Student: The target is a putative 4-hydroxy-4-methyl-2-oxoglutarate aldolase from Pseudomonadota.

Target sequence: MTNWQDPRYKELSTAEISDALDFFGLPGPAHGLGCVTGDHKIMGRAFTVRFAPVDPLNAGTVGDFIDDVEETEIIVLDNEGRTDCTVWGGILSQIAKRKNLRGTVIHGVCRDSHEAMDCGYPIFSRGTFMRTGKDRVQVEEVGGAVSLGDVRVNPGDLLVGDRDGVVVIPFSRVLEVLERAVKTRQAEQDIIQATESGSSLRAAREALGYHTLQRKQAGQA

Starting nanobody: QVQLQESGGGLVQAGGSLRLSCAASGRGSYFLTMGWFRKAPGKEREFVAAIYPQSGNTYYADSVKGRFAFSRDNAKNTVYLQMNSLKPEDTAVYYCVADRRLRINLENPNEWNYWGQGTQVTVSS

Predicted complex (target, then binder):
């Protein structure tokens, strides 16, 4: 079992993870998503749900998937980025908080955001809107691939969210990405410490090899 | 792991009735589609019926339509197949099936990702 819950990884920012993804040539930063219910940091594995417009010939529902979600998981709702109807509201926020779930990330919008703020439940989305998805959209798949902006999310992928947004890490690559991000974080902390001791930024970066750490040198693997 | 546990099979005379049950349990047992297939000796797996547990909508193979009724109990995460007016040609192992996708080709057994172990139904003449 991959040890993605090591305490060292919980300190990582989405920016540090994004830089690690760039080092490996991987996608991951999900454009256009931010926390709409306060200033939250989240980290967890994707429980994915894909929505589509209702099929009047075989109508489904908005689903009761929340009963299947575990405490280490982040709910990922793909409503095709739609901003005209919601797939998450106040009832789900209250239930999710009671279940101690790690948060909800929506390729779309949510409503009743004040209720989620009041109870401290993290929601990342494209924004808020008041109109229900009931009879407009329906659950089409649970546990399949979904999209957050232009980023693919497979079930079980690791999501990290903070004030700067949401980043997705392919789970097969998660430990190498997280370990790379830890190294970058340590180098940045060392540079800050050196400047607090009087070093110039240029001198601290040169002494610690910071520019080389962020990218591979030409002609090296 | 997800488990689909069938029960209710057995021996019955032609014209009789049986009720099959399929209980879903374990992690990831939230299914959007559930159904039954059957396999008689020397024959391919045959679609019997499907239900969409959230809406309650049901679909039946032509060979069982009007005789079989598919129902659900979402609180128990269980579905039921009431089989009436049974014929010898209904003799088969009946498999509960499920999928987490709403839109699959219901009659294609390869579309269904979750299968029970099967329960024998035997209809004597």
């Amino acid at each position: 079992m991959t040890n993605w819950q090591d305490p060292r990884y919980k300190e990582l920012s989405t920016a540090e993870i994004s830089d690690a993804l760039d080092f490996f040539g991987l996608p991951g930063p999900a454009h256009g998503l931010g926390c709409v219910t306060g200033d939250h940091k989240i980290m967890g594995r994707a429980f994915t749900v894909r929505f589509a417009p209702v099929d009047p010939l075989n109508a489904g529902t908005v689903g009761d998937f929340i009963d299947d979600v575990e405490e280490t998981e982040i709910i990922v709702l793909d409503n095709e980025g739609r901003t005209d109807c919601t797939v998450w509201g106040g009832i789900l926020s209250q239930i999710a908080k009671r279940k101690n779930l790690r948060g909800t990330v929506i390729h779309g919008v949510c409503r009743d955001s004040h209720e989620a703020m009041d109870c401290g439940y993290p929601i990342f989305s494209r924004g808020t809107f008041m109109r229900t998805g009931k009879d407009r959209v329906q659950v089409e798949e649970v546990g399949g691939a979904v999209s957050l902006g232009d980023v693919r999310v497979n079930p079980g992928d690791l999501l990290v969210g903070d004030r700067d947004g949401v980043v997705v890490i392919p789970f097969s690559r998660v430990l190498e990405v997280l370990e790379r991000a830890v190294k970058t974080r340590q180098a940045e902390q060392d540079i800050i410490q050196a400047t607090e001791s009087g070093s110039s930024l240029r001198a601290a970066r040169e002494a610690l090899g910071y520019h080389t750490l962020q990218r591979k040198q030409a002609g090296q693997a | 792991q997800v488990q689909l546990q069938e029960s209710g099979g057995g021996l019955v005379q032609a014209g009789g009735s049986l009720r099959l049950s399929c209980a879903a349990s374990g992690r990831g047992s939230y299914f959007l589609t559930m159904g039954w297939f059957r396999k008689a000796p020397g024959k391919e797996r045959e679609f019997v019926a499907a239900i969409y547990p959230q809406s309650g909508n049901t679909y039946y193979a032509d060979s069982v339509k009007g005789r079989f009724a598919f129902s659900r109990d979402n609180a128990k995460n269980t579905v039921y197949l009431q089989m009436n007016s049974l014929k010898p040609e209904d003799t088969a192992v009946y498999y509960c099936v499920a999928d987490r996708r709403l839109r699959i080709n219901l009659e294609n057994p390869n579309e269904w990702n979750y299968w029970g172990q099967g329960t024998q139904v035997t209809v004597s003449s």

Tutor: All structures and outcomes here are computed, not measured.

Student: Numbering each chain sequentially, is the effect of mutating binder tyrosine 52 to arginine positive, negative, or null for affinity?

Tutor: Strongly negative, in the prediction. Tyr52, in CDR2, rests against the target's Asn58 and hydrogen-bonds to it. With arginine, the nanobody cannot be placed reliably, so the cause is unclear. The starting design remains the incumbent, the one each new round builds on.

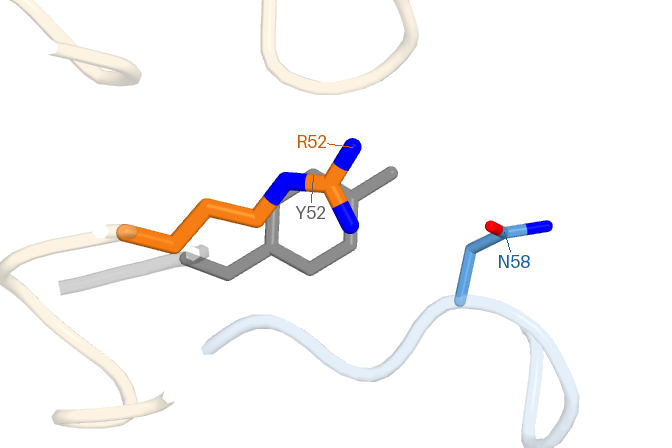
Tyrosine 52 to arginine near target Asn58, with the old side chain gray, the new one orange and the target blue. In every panel, a dashed line is a polar contact in that particular model; the text goes by what most predictions agree on, which may be fewer bonds.

Student: Would glutamine 54 to histidine hurt how this binder sticks?

Tutor: Yes, it's predicted to hurt badly. Gln54, also in CDR2, lies against the target's Thr61, while the histidine variant yields no trustworthy complex. A rigid ring may fit this target loop less well than a flexible amide.

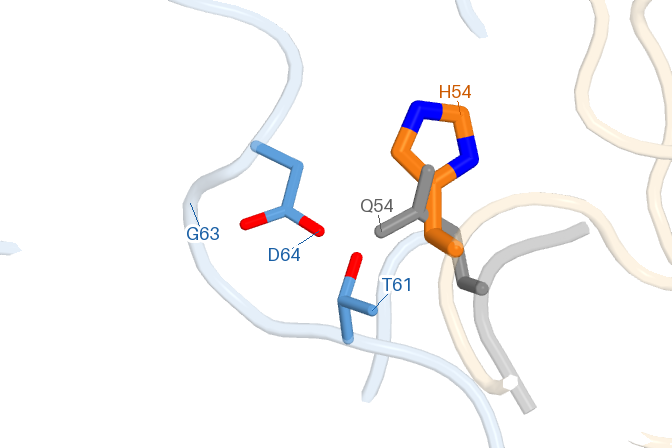
Glutamine 54 to histidine, with target Thr61, Gly63 and Asp64.

Student: Is the leucine 102 to lysine variant worth pursuing?

Tutor: No, it's expected to bind worse. Both residues at this CDR3 position touch the target's Glu140 and pair with it backbone to backbone. Lysine adds a hydrogen bond to the backbone of target Asn58, while binder Tyr52 loses its bond to that residue. That exchange doesn't clearly explain the decline.

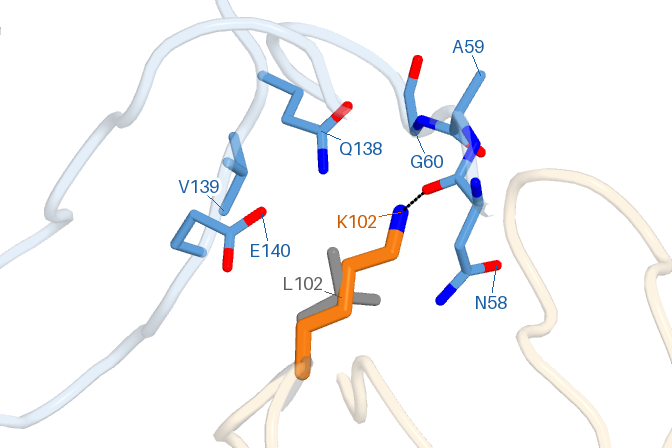
Leucine 102 to lysine, with target Asn58 to Gly60 and Gln138 to Glu140.

Student: How would you classify arginine 101 to lysine: enhancing, neutral, or detrimental?

Tutor: Neutral for computed affinity, so the incumbent stays. Either positive side chain in this CDR3 spot leans on the target's Glu141. Binder Tyr52 again loses its hydrogen bond, which suggests that this loss alone costs little.

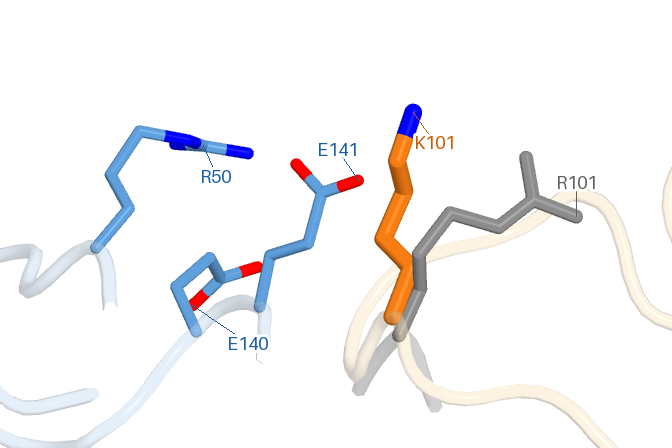
Arginine 101 to lysine, with target Arg50, Glu140 and Glu141.

Student: Take glycine 28 to arginine, tyrosine 52 to arginine and arginine 103 to asparagine together. Positive, negative, or null?

Tutor: Positive, with a large predicted gain, and this becomes the incumbent. In CDR1, Gly28 only grazes the target's Asp68. Arg28 hydrogen-bonds to that residue's backbone, lies against target Phe47 and forms a salt bridge with target Glu73, which binder Arg27 gives up. The backbone of binder Ser29 also gains a bond to Asp68.

Arg52 hardly reaches target Asn58. In CDR3, Asn103 replaces salt bridges to target Asp55 and Glu140 with a hydrogen bond to Glu140. Arg28 looks the likeliest contributor, especially as Arg52 alone fares badly, but nothing isolates it.

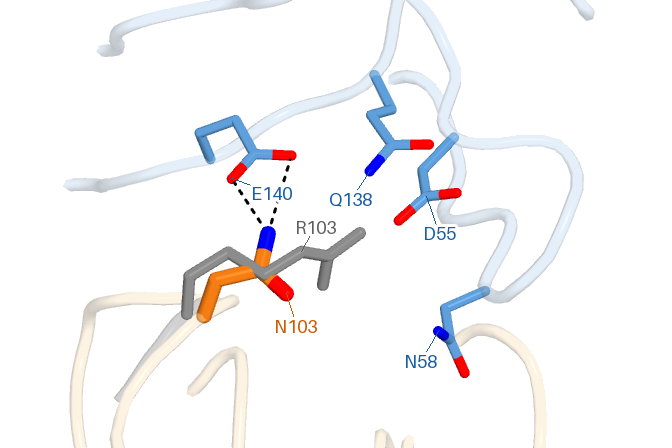
Arginine 103 to asparagine, with target Asp55, Asn58, Gln138 and Glu140.

Student: Would asparagine 113 to arginine hurt binding?

Tutor: No, the prediction shows no real effect. Asn113, in CDR3, has no lasting contact with the target, whereas arginine forms a salt bridge with its Glu141. Such a pairing may barely repay the cost of shedding water and immobilizing a long side chain. The mutation isn't kept.

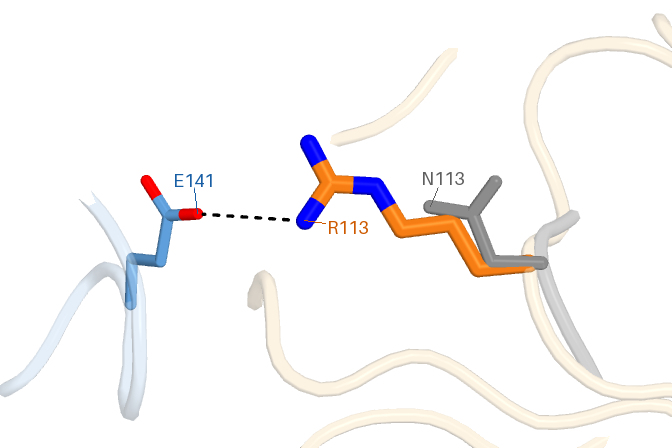
Asparagine 113 to arginine, with target Glu141.

Student: Is arginine 27 to asparagine worth pursuing for binding?

Tutor: No, modelled binding is worse. Arg27, in CDR1, lies along the target's Glu70 and pairs with its charge. The shorter, neutral asparagine offers only a hydrogen bond there. A new bond from binder Asn103 to target Asn58 apparently doesn't compensate.

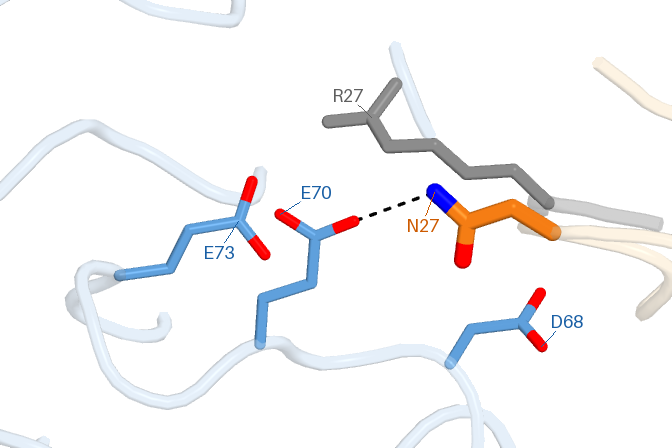
Arginine 27 to asparagine, with target Asp68, Glu70 and Glu73.

Student: Classify tyrosine 30 to leucine, arginine 101 to serine and asparagine 103 to serine, combined: enhancing, neutral, or detrimental?

Tutor: Neutral, as predicted affinity goes, and the incumbent stands. In CDR1, Leu30 gives up tyrosine's contacts with target Asp64, Phe65 and Val142, but keeps its backbone bond to target Asp68 and settles against that residue. Ser101 still touches target Glu141, and Ser103 still bonds to target Glu140. Each mutation may be tolerated, or gains may cancel losses.

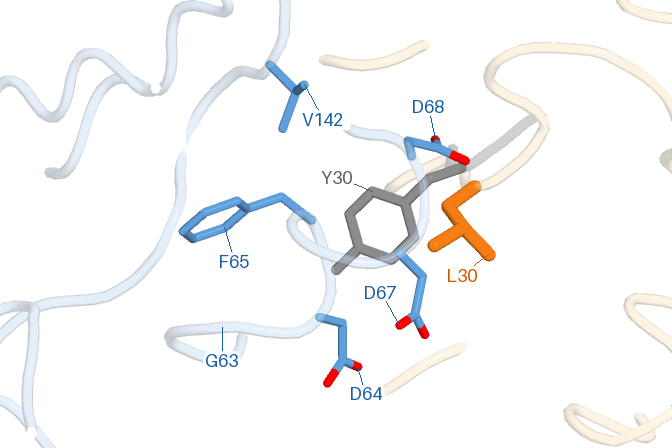
Tyrosine 30 to leucine, with target Asp64, Phe65, Asp68 and Val142.

Student: Is the effect of threonine 33 to isoleucine positive, negative, or null?

Tutor: Positive for predicted affinity, making this the new incumbent. Neither residue at this CDR1 position steadily touches the target. Yet binder Gln54 now meets target Asp64 and hydrogen-bonds to its backbone, and binder Asn57 bonds to target Asn58. The more hydrophobic isoleucine plausibly acts indirectly, by helping position CDR2.

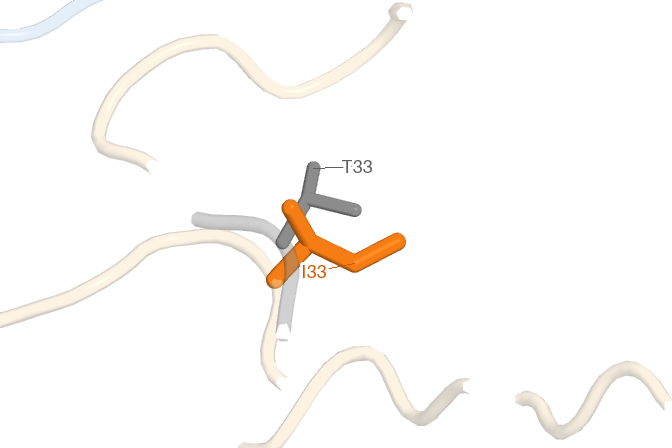
Threonine 33 to isoleucine, with no target residue near enough to draw.

Student: Would arginine 28 to lysine, serine 29 to aspartate and asparagine 57 to glutamine together weaken the binder's hold?

Tutor: Yes, they're predicted to weaken it severely, and no dependable bound arrangement emerges. In the incumbent, Arg28 engages target Phe47, Asp68 and Glu73, Ser29 bonds to Asp68, and Asn57 bonds to target Asn58 and Ala59. An aspartate beside Asp68 could be repelled, but this round cannot apportion blame.

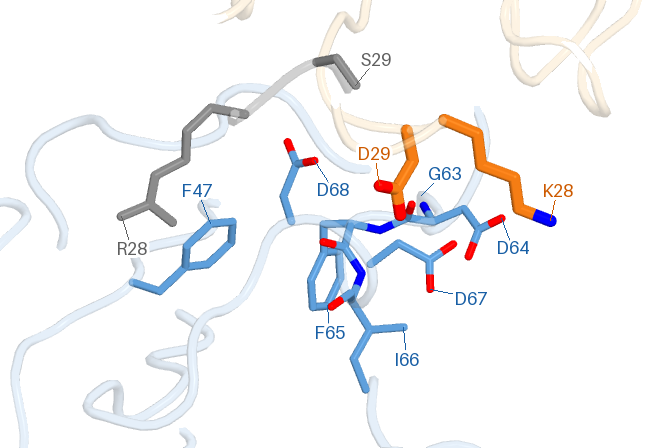
Arginine 28 to lysine and serine 29 to aspartate, overlaid on the incumbent's pose near target Phe47 and Gly63 to Asp68.

Student: Is the arginine 101 to proline variant worth pursuing?

Tutor: No, it's expected to bind far worse. Arg101 rests on target Glu141, while the proline variant finds no convincing placement. Since lysine is tolerated here, as is serine in combination, the problem is probably the backbone. Proline restricts it, and binder neighbours Arg100 and Leu102 both pair with the backbone of a target strand.

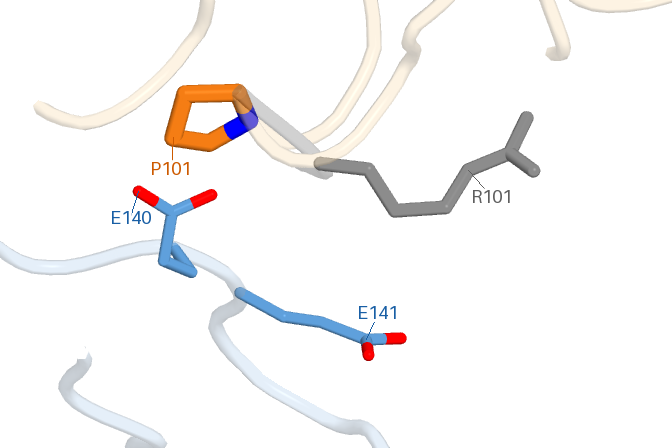
Arginine 101 to proline, overlaid on the incumbent's pose near target Glu140 and Glu141.

Student: Classify arginine 27 to asparagine again, now with Ile33 present: enhancing, neutral, or detrimental?

Tutor: Detrimental, with a large computed loss this time. The salt bridge to target Glu70 disappears, and asparagine scarcely reaches that residue. Binder Arg52 gains contact with target Asn58, but binder Gln54 and Asn57 lose hydrogen bonds to target Thr61, Asp64 and Asn58. Both attempts suggest that arginine's charge and reach matter.

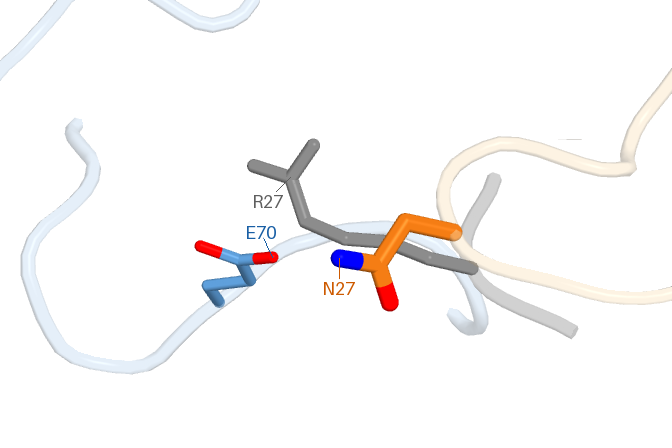
Arginine 27 to asparagine, with target Glu70.

Student: Is arginine 100 to threonine positive, negative, or null for affinity?

Tutor: Sharply negative, by prediction. Threonine keeps this CDR3 position's packing and backbone pairing with target Val142, and even adds a hydrogen bond there. Meanwhile, binder Tyr30 trades contact with target Gly63 for Asp68, and binder Gln54 no longer presses against target Asp64. These modest shifts don't readily explain so large a drop.

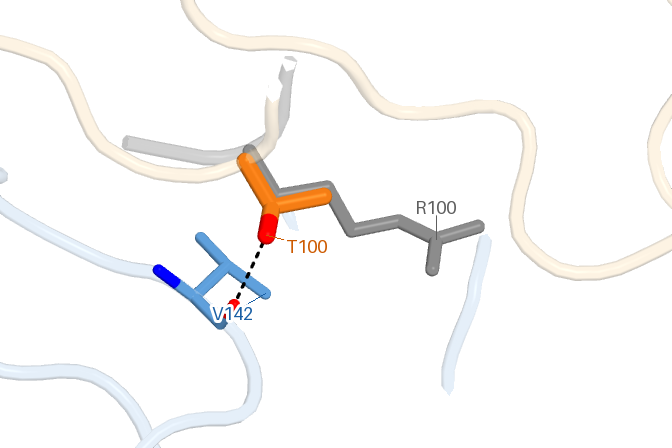
Arginine 100 to threonine, with target Val142.

Student: Would tyrosine 30 to lysine hurt how the binder sticks?

Tutor: Yes, it's predicted to hurt greatly. Tyr30 nestles against target Gly63, Asp64, Phe65 and Val142 and bonds to Asp64's backbone. Lysine contacts only target Asp68, and binder Gln54 loses its own bond to Asp64. Leucine sheds similar contacts without a net penalty, though alongside other mutations, so the trouble may be placing a charge beside a partly hydrophobic patch.

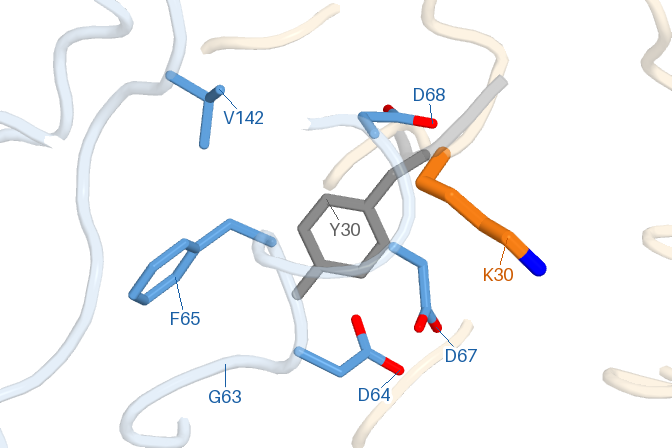
Tyrosine 30 to lysine, with target Gly63, Asp64, Phe65, Asp68 and Val142.

Student: Which design comes out best overall?

Tutor: The one combining glycine 28 to arginine, threonine 33 to isoleucine, tyrosine 52 to arginine and arginine 103 to asparagine. It's predicted to bind far better than the start, with a confidently modelled interface.

Final sequence: QVQLQESGGGLVQAGGSLRLSCAASGRRSYFLIMGWFRKAPGKEREFVAAIRPQSGNTYYADSVKGRFAFSRDNAKNTVYLQMNSLKPEDTAVYYCVADRRLNINLENPNEWNYWGQGTQVTVSS

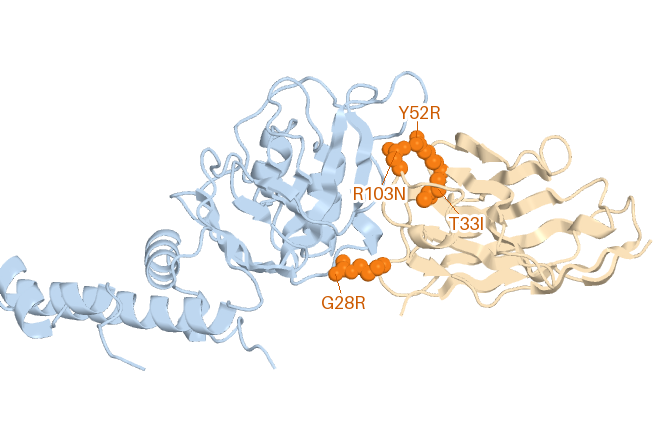
The final complex, with the target pale blue, the binder pale orange and the mutated side chains as orange spheres.

Student: So what does this target want from a binder?

Tutor: In CDR1, the predictions favor arginines at 27 and 28, facing the target's acidic Glu70 and Glu73. They also favor an uncharged, bulky residue such as Tyr30 by target Phe65 and Val142, and hydrophobic Ile33 in an apparently supporting role. In CDR2, the amides Gln54 and Asn57 hydrogen-bond to the target loop from Asn58 to Asp64. In CDR3, Arg100 and Leu102 pair with the backbone of target Val142 and Glu140, while positions 101 and 103 seem to accept other polar residues.

The predictions disfavor asparagine at 27, lysine at 30 or 102, histidine at 54, threonine at 100 and proline at 101, as well as Lys28, Asp29 and Gln57 together. Although the site is acidic, they don't reward positive charge everywhere: Arg113 adds nothing, and Arg52 appears in a better design only alongside other mutations.